# Designing a nanobody against a Rubinisphaera four helix bundle protein

The target is a four helix bundle protein from Rubinisphaera, possibly a single domain of it.

Target sequence: MRVIRLVSAMSDDMVSHVIKKQLLRSGTSVAANFREASRARSDAEFISKLGIVEQELDETLLWFELIVESKLIPHDRISELMKEADELLSIVVSAVIATKKRMK

Starting nanobody, numbered sequentially along its chain: EVQLVESGGGLVQPGGSLRLSCAASGFNIMLFNMAWFRQAPGKEREFVAESRPGKPTTYGASVVGRFTMSRDDSKNTVYLQMNSLRAEDTAVYYCAAKLVIDIGAPYEYWGQGTLVTVSS

Predicted complex (target, then binder):
């Protein structure tokens, strides 16, 4: 959700354009698969969709790291989004672990 | 089909205690911010408590120290333990939910509410 706001704040130069596209793709994939996981009808579906969310979160965090190294956006704005992504990743991991325990 | 169903409301004396439950179906509360709100007659809906996964529960100023919200992910249920109840706690209590990724958005799912009356 906040990835769209971050991308909108970025400049329009060539480098920012490439990063914007990649962030929008990975961020929207996180949101879509997260919503599907939230409505999963089985524990197996839940784990599978969260696996996709985890992969796309890792990619999103990579793009954030590249933004930080290139100094394309003020550190304060990007650091908040990186914290949110890390927190979401923790939720995903915990939910998968708890679901796997329940399946036994 | 997504549903939140509150229960446990009733009549209680001042200083008493009551425990509300909110059972969720059609979604997994592990991925949701869960909250309690209340609305007294003629007043605006008031924030009571919010539980974000992996974060400390937050409370409204009027209930802090008296109410405790908890969640049981295995039963897909959240609770509100209300202690030291006062007449001003009389309201319809609502359970609400939104995805953890919907930061800053209004709560999307709401229960029907359960009435709590505090009267001597």
């Amino acid at each position: 959700m906040r990835v769209i706001r971050l991308v909108s704040a970025m400049s329009d130069d060539m480098v920012s354009h490439v990063i914007k596209k990649q962030l929008l793709r990975s961020g929207t994939s996180v949101a879509a698969n997260f919503r599907e996981a939230s409505r999963a009808r089985s524990d197996a579906e839940f784990i599978s969709k969260l696996g996709i969310v985890e992969q796309e979160l890792d990619e999103t965090l990579l793009w954030f790291e590249l933004i930080v190294e290139s100094k394309l956006i003020p550190h304060d704005r990007i650091s908040e989004l990186m914290k949110e992504a890390d927190e979401l990743l923790s939720i995903v991991v915990s939910a998968v672990i708890a679901t796997k325990k329940r399946m036994k | 089909e997504v549903q939140l169903v509150e229960s446990g409301g009733g009549l209680v004396q001042p200083g008493g205690s009551l425990r509300l439950s909110c059972a969720a179906s059609g979604f997994n509360i592990m991925l949701f911010n869960m909250a309690w709100f209340r609305q007294a007659p003629g007043k605006e809906r008031e924030f009571v408590a919010e539980s974000r996964p992996g974060k400390p529960t937050t409370y409204g100023a009027s209930v802090v120290g008296r109410f405790t919200m908890s969640r049981d992910d295995s039963k897909n249920t959240v609770y509100l333990q209300m202690n030291s109840l006062r007449a001003e706690d009389t309201a319809v209590y609502y359970c609400a939910a939104k995805l953890v990724i919907d930061i800053g958005a209004p709560y999307e799912y709401w229960g029907q509410g359960t009435l709590v009356t505090v009267s001597s």

All structures and binding effects described here are computed, not observed in experiments.

## Around the target's Phe34 and Ser38

Relative to the starting nanobody, the first template, would Leu99→Tyr in CDR3 be expected to raise or lower binding?

Result: Lower it, most likely. Leu99 rests against the target's Phe34 and Arg35, whereas the tyrosine variant cannot be placed reliably on the target. A large, rigid ring may fit this spot less well than leucine. The template keeps Leu99.

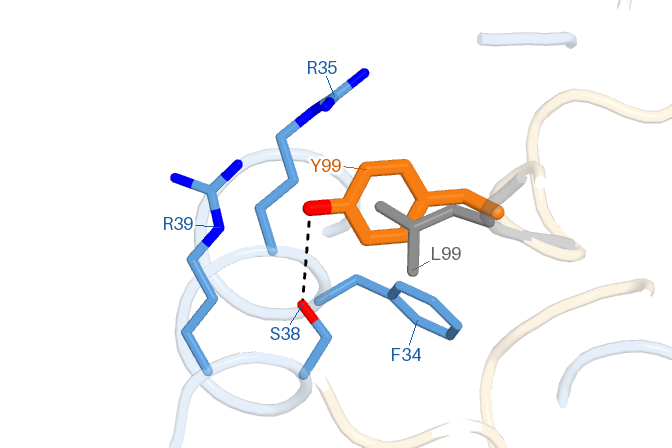
Leu99→Tyr is shown near the target's Phe34, Arg35, Ser38 and Arg39, with the old side chain gray, the new one orange and target residues blue. Here and below, any dashes link polar atoms that lie close in one sampled model; only those that persist from model to model count as bonds in the text.

Which direction does predicted binding move with Gly26→Ser and Asn28→Leu, both in CDR1?

Result: Downward. Gly26 only grazes the target's Ser38 and Arg39, while Asn28 lies against Phe46 and makes a backbone-to-backbone hydrogen bond with Ser38. The variant has no dependable binding position, so the cause is unclear and neither swap can be singled out. Both are dropped.

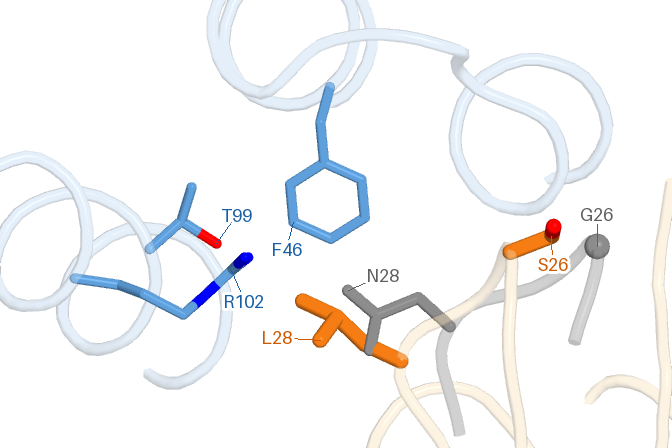
Asn28→Leu and Gly26→Ser are shown with the target's Phe46, Thr99 and Arg102.

How does Leu31→Ile in CDR1, combined with Leu99→Tyr, look for predicted binding?

Result: Very poor; it deteriorates sharply. Leu31 nestles among the target's Phe34, Ala37, Ser38, Phe46 and Leu50, a largely hydrophobic pocket. The variant yields no trustworthy arrangement. Since the drop exceeds that of Tyr99 alone, Ile31 probably adds harm, perhaps because it branches closer to the backbone. The template stands.

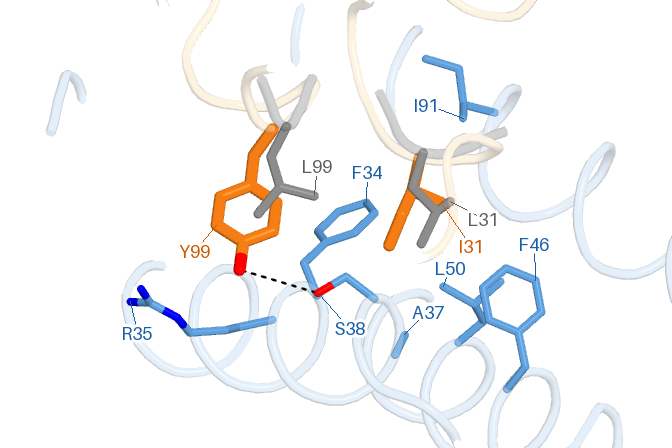
Leu31→Ile and Leu99→Tyr appear with target residues including Phe34, Arg35, Ser38, Phe46 and Leu50.

## The helical face from Phe46 to Glu84

Would the CDR3 swaps Ile101→Asn and Ile103→Pro be expected to raise or lower binding?

Result: Neither; they would likely leave it about unchanged. Ile101 touches the target's Ala31, Phe34, Arg35 and Leu88, and the polar asparagine retains only Phe34 and Leu88. Pro103 merely brushes Glu84, which Ile103 leans on. The binder's Asp102 loses its salt bridge to Arg35, but its Glu108 gains bridges to Arg35 and Arg39, possibly compensating. Neither swap is kept.

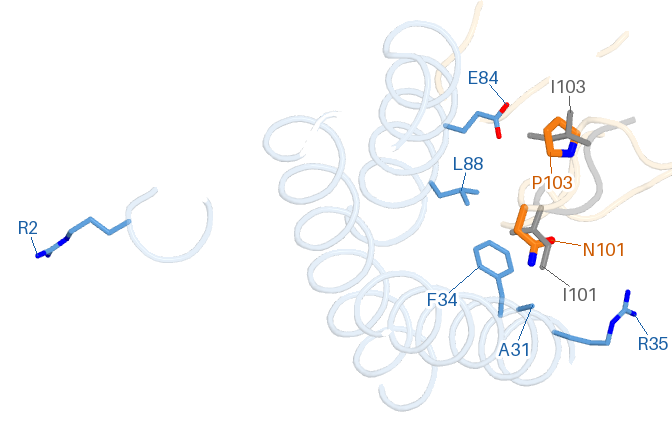
Ile101→Asn and Ile103→Pro appear with target residues including Ala31, Phe34, Arg35, Glu84 and Leu88.

Which way does computed binding move with Gly54→Leu in CDR2 and Val100→Ala in CDR3?

Result: Upward. Gly54 has no lasting contact, whereas leucine reaches the target's Ser90, Ile91 and Ser94. Alanine at 100 largely gives up valine's contact with Phe34 and Ile91. Meanwhile, the binder's Arg52 gains a salt bridge to Glu87, and its Ile101 reaches Val30.

Leucine may cover unused surface while the smaller alanine lets the loops settle, though this step cannot divide the credit. Both swaps enter the template.

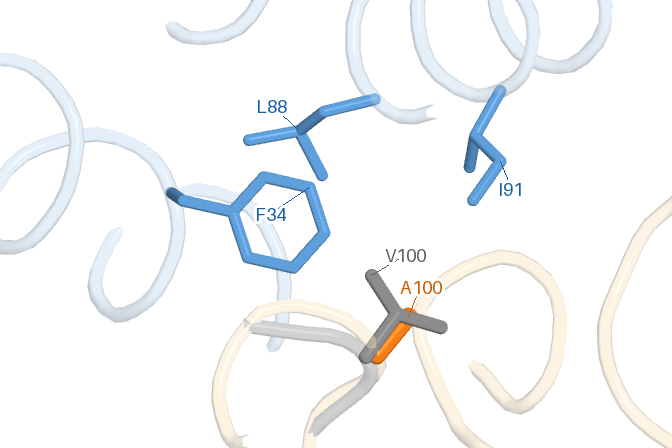
Val100→Ala is shown beside the target's Phe34, Leu88 and Ile91.

How does Leu31→Tyr in CDR1 look for modelled binding?

Result: Very poor, with a large loss. Leucine's fit among the target's Phe34, Ala37, Ser38, Phe46 and Leu50 gives way to a complex too uncertain to read. The pocket probably cannot accommodate a bulky ring with a polar hydroxyl. Leu31 stays.

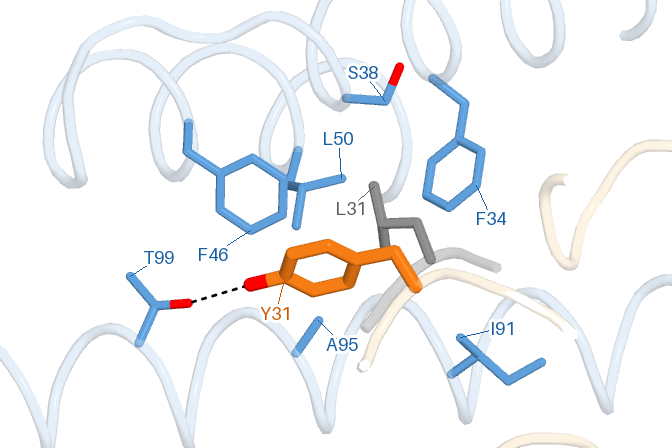
Leu31→Tyr is shown among target residues including Phe34, Ser38, Phe46, Leu50 and Ile91.

Relative to the template, should Leu31→Ile in CDR1 with Leu99→Ile in CDR3 raise or lower predicted binding?

Result: Lower it, and by a lot. Ile31 keeps most of leucine's neighbours but misses the target's Leu50. Ile99 retains Phe34 and Arg35 and adds Ser38. Elsewhere, the binder loses Asn28's backbone bond to Ser38, Met30's contact with Phe46 and Tyr109's hydrogen bond to Arg39.

Isoleucine is as large and oily as leucine, so shape is the likely problem. Every variant lacking Leu31 has fared very poorly, although Ile99 may share the blame here. Both swaps are discarded.

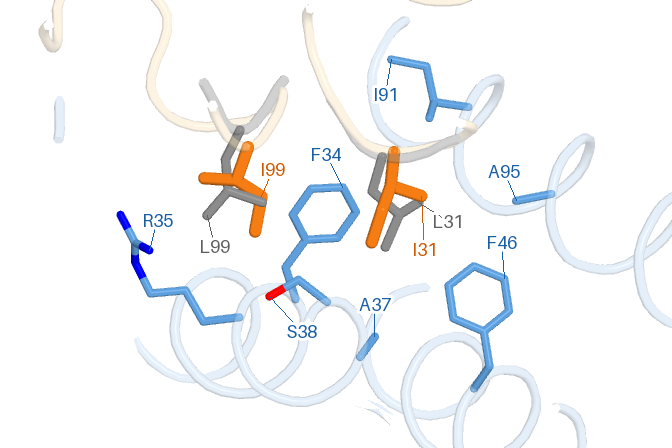
Leu31→Ile and Leu99→Ile appear with target residues including Phe34, Arg35, Ala37, Ser38 and Phe46.

Which direction does predicted binding move with Ile103→Arg in CDR3?

Result: Nowhere; it stays roughly flat. Arginine preserves the contact with the target's Glu84 and adds a salt bridge to Glu87. That may be worth little because exposed charges are already well served by water, and the binder's Arg52 and Lys55 already pair with Glu87. Ile103 remains.

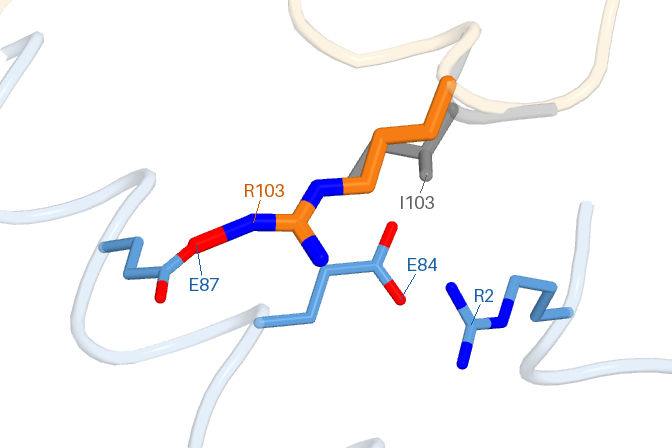
Ile103→Arg is shown with the target's Arg2, Glu84 and Glu87.

## The target's arginines and nearby nonpolar surface

How does Asp102→Tyr in CDR3 look for computed binding?

Result: Poor; it weakens. Asp102 forms a salt bridge with the target's Arg35, while the uncharged tyrosine finds no stable partner. Losing the charge pair plausibly contributes, but the Asn101 and Pro103 variant loses it without a net penalty, so tyrosine's bulk may matter too. The template keeps Asp102.

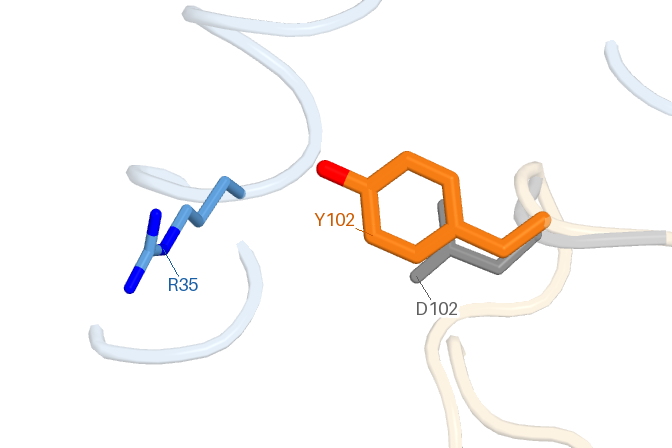
Asp102→Tyr is shown beside the target's Arg35.

Would Leu99→His in CDR3 be expected to raise or lower binding?

Result: Lower it, most likely. Histidine still touches the target's Arg35 but loses Phe34. Its flat, polar ring seems a poor substitute for leucine's nonpolar branches against that phenylalanine. Leu99 stays.

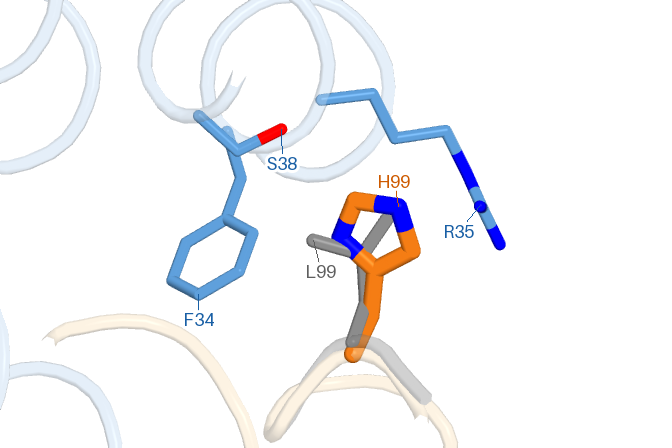
Leu99→His is shown with the target's Phe34, Arg35 and Ser38.

Which way does modelled binding move with Ala100→Leu in CDR3?

Result: Downward. Leucine presses against the target's Phe34 and Ile91, which alanine only skims. However, the binder's Arg52 loses its bridge to Glu87, Leu54 loses Ser94 and Ile101 loses Val30. All of these appeared when Ala100 and Leu54 arrived, suggesting that bulk at 100 props the neighbouring residues away from the target. Ala100 is retained.

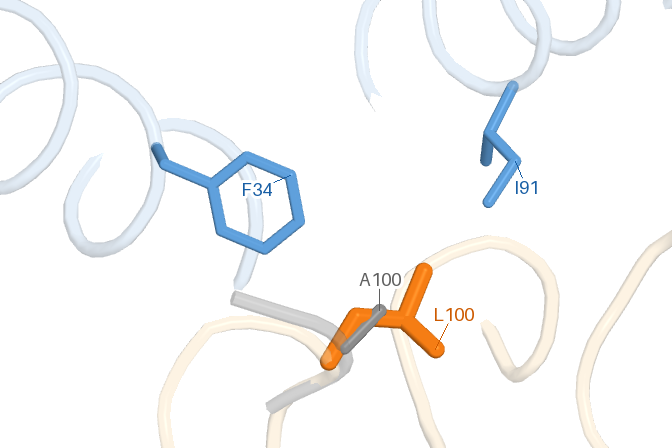
Ala100→Leu is shown with the target's Phe34 and Ile91.

How do Asn28→Met in CDR1 and Pro53→Ala in CDR2 look for predicted binding?

Result: Poor; it declines. Met28 preserves both the backbone bond to the target's Ser38 and the contact with Phe46, and Ala53 touches Ile91 as proline does. The contacts therefore do not explain the loss, and either swap could be responsible. Neither is adopted.

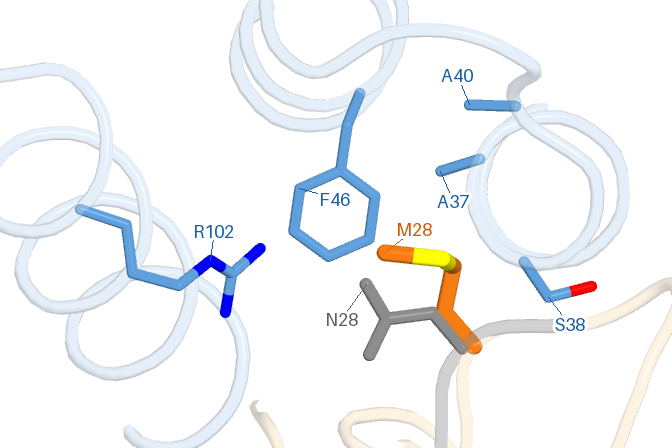
Asn28→Met appears with target residues including Ala37, Ser38, Phe46 and Arg102.

Would Tyr109→Asp in CDR3 be expected to raise or lower binding?

Result: Neither; it would probably stay about the same. Tyrosine's hydrogen bond to the target's Arg39 disappears, and the shorter aspartate forms no regular contact despite its complementary charge. That bond seems to contribute little. The template keeps Tyr109.

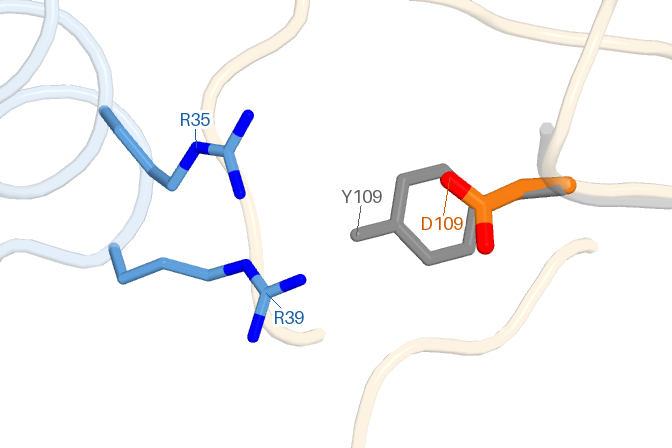
Tyr109→Asp is shown with the target's Arg35 and Arg39.

## Ser38 and the surface under CDR3

Which direction does predicted binding move with Phe32→Asn in CDR1?

Result: Upward. Phenylalanine simply rests against the target's Ser38, whereas asparagine forms a hydrogen bond with it. A compact amide probably suits this small polar residue better than a large hydrophobic ring does. Asn32 joins the template.

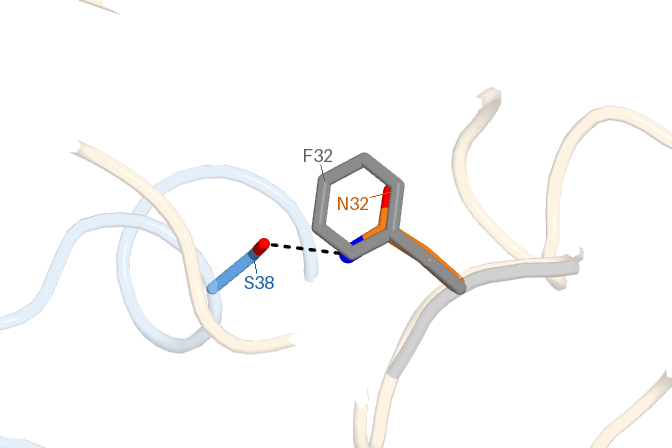
Phe32→Asn is shown beside the target's Ser38.

How do Gly26→Ala in CDR1 and Leu99→Phe in CDR3 look for computed binding?

Result: Poor; it deteriorates. Like glycine, Ala26 only grazes the target's Ser38 and Arg39. Phe99 keeps Arg35 but trades Phe34 for Ser38, and the binder's Glu108 loses a salt bridge to Arg35. This fits the setbacks with other rings at 99, though Ala26 cannot be cleared. Both swaps are dropped.

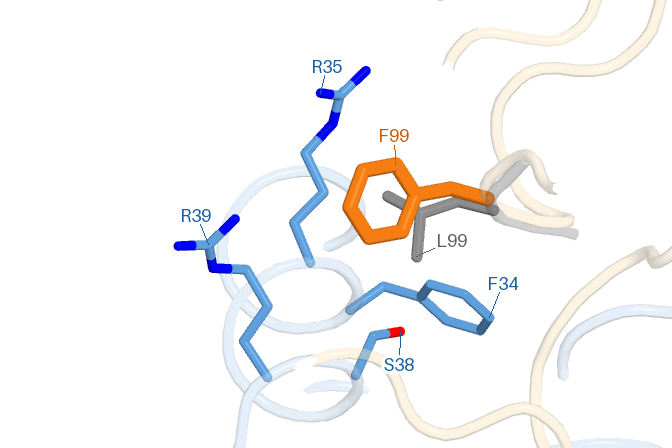
Leu99→Phe is shown with the target's Phe34, Arg35, Ser38 and Arg39.

Relative to the template, would Ile101→Val in CDR3 be expected to raise or lower binding?

Result: Neither; little change is likely. The shorter valine loses the target's Val30 but holds Ala31, Phe34 and Leu88. Asn101 also retains Phe34 and Leu88, so reaching these may matter more than the exact side chain. Ile101 remains.

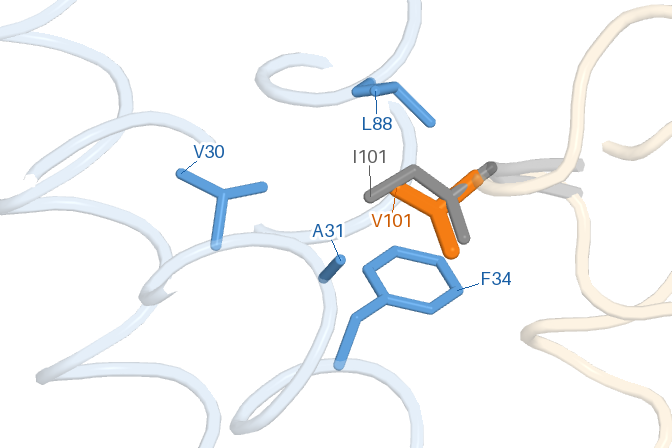
Ile101→Val is shown among the target's Val30, Ala31, Phe34 and Leu88.

Which way does modelled binding move with Ile103→Thr in CDR3?

Result: Nowhere; it is essentially level. Threonine makes only glancing contact with the target's Glu84, and the binder's Asp102 loses its bridge to Arg35. Position 103 appears tolerant, and that bridge alone does not seem essential. The template keeps Ile103.

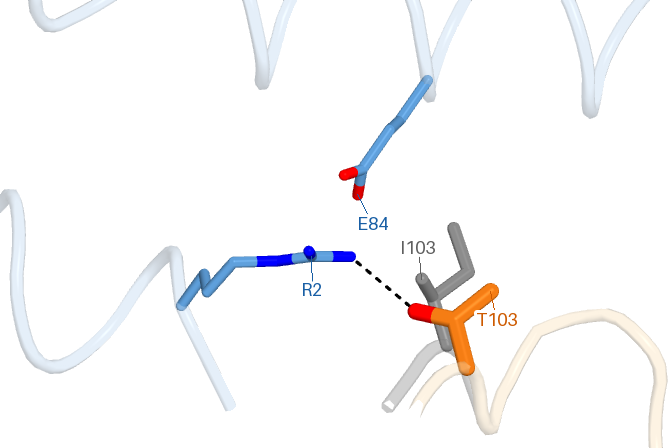
Ile103→Thr is shown with the target's Arg2 and Glu84.

## The whole interface

The best design carries Phe32→Asn, Gly54→Leu and Val100→Ala. It is predicted to bind far better than the starting nanobody, with moderate confidence in the modelled interface.

Final sequence: EVQLVESGGGLVQPGGSLRLSCAASGFNIMLNNMAWFRQAPGKEREFVAESRPLKPTTYGASVVGRFTMSRDDSKNTVYLQMNSLRAEDTAVYYCAAKLAIDIGAPYEYWGQGTLVTVSS

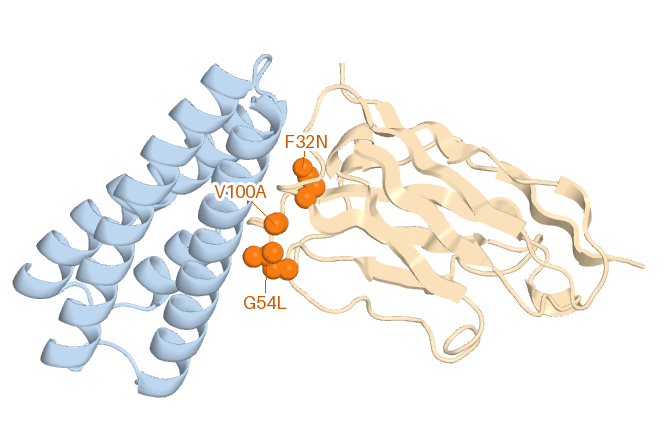
The final complex is shown with the target pale blue, the binder pale orange and the side chains that differ from the start as orange spheres.

What does this target want from a binder?

The predictions favor close-fitting aliphatic side chains around the target's Phe34: Leu31 in the pocket formed with Phe46 and Leu50, and Leu99 beside Arg35. They also favor Leu54 against the target's Ser90, Ile91 and Ser94, paired with a small alanine at binder position 100.

At the target's Ser38, they favor a hydrogen-bonding Asn32, alongside the backbone bond from Asn28. The binder's Asp102 and Glu108 complement Arg35, and its Lys55 complements Glu87, although individual salt bridges seem expendable. Binder positions 101, 103 and 109 tolerate the swaps tried without gaining from them.

The predictions argue against replacing Leu31, placing rings at 99, adding bulk at 100 or putting tyrosine at 102. Gly26, Asn28 and Pro53 are best left alone, with the caveat that each is changed only in combination with another swap.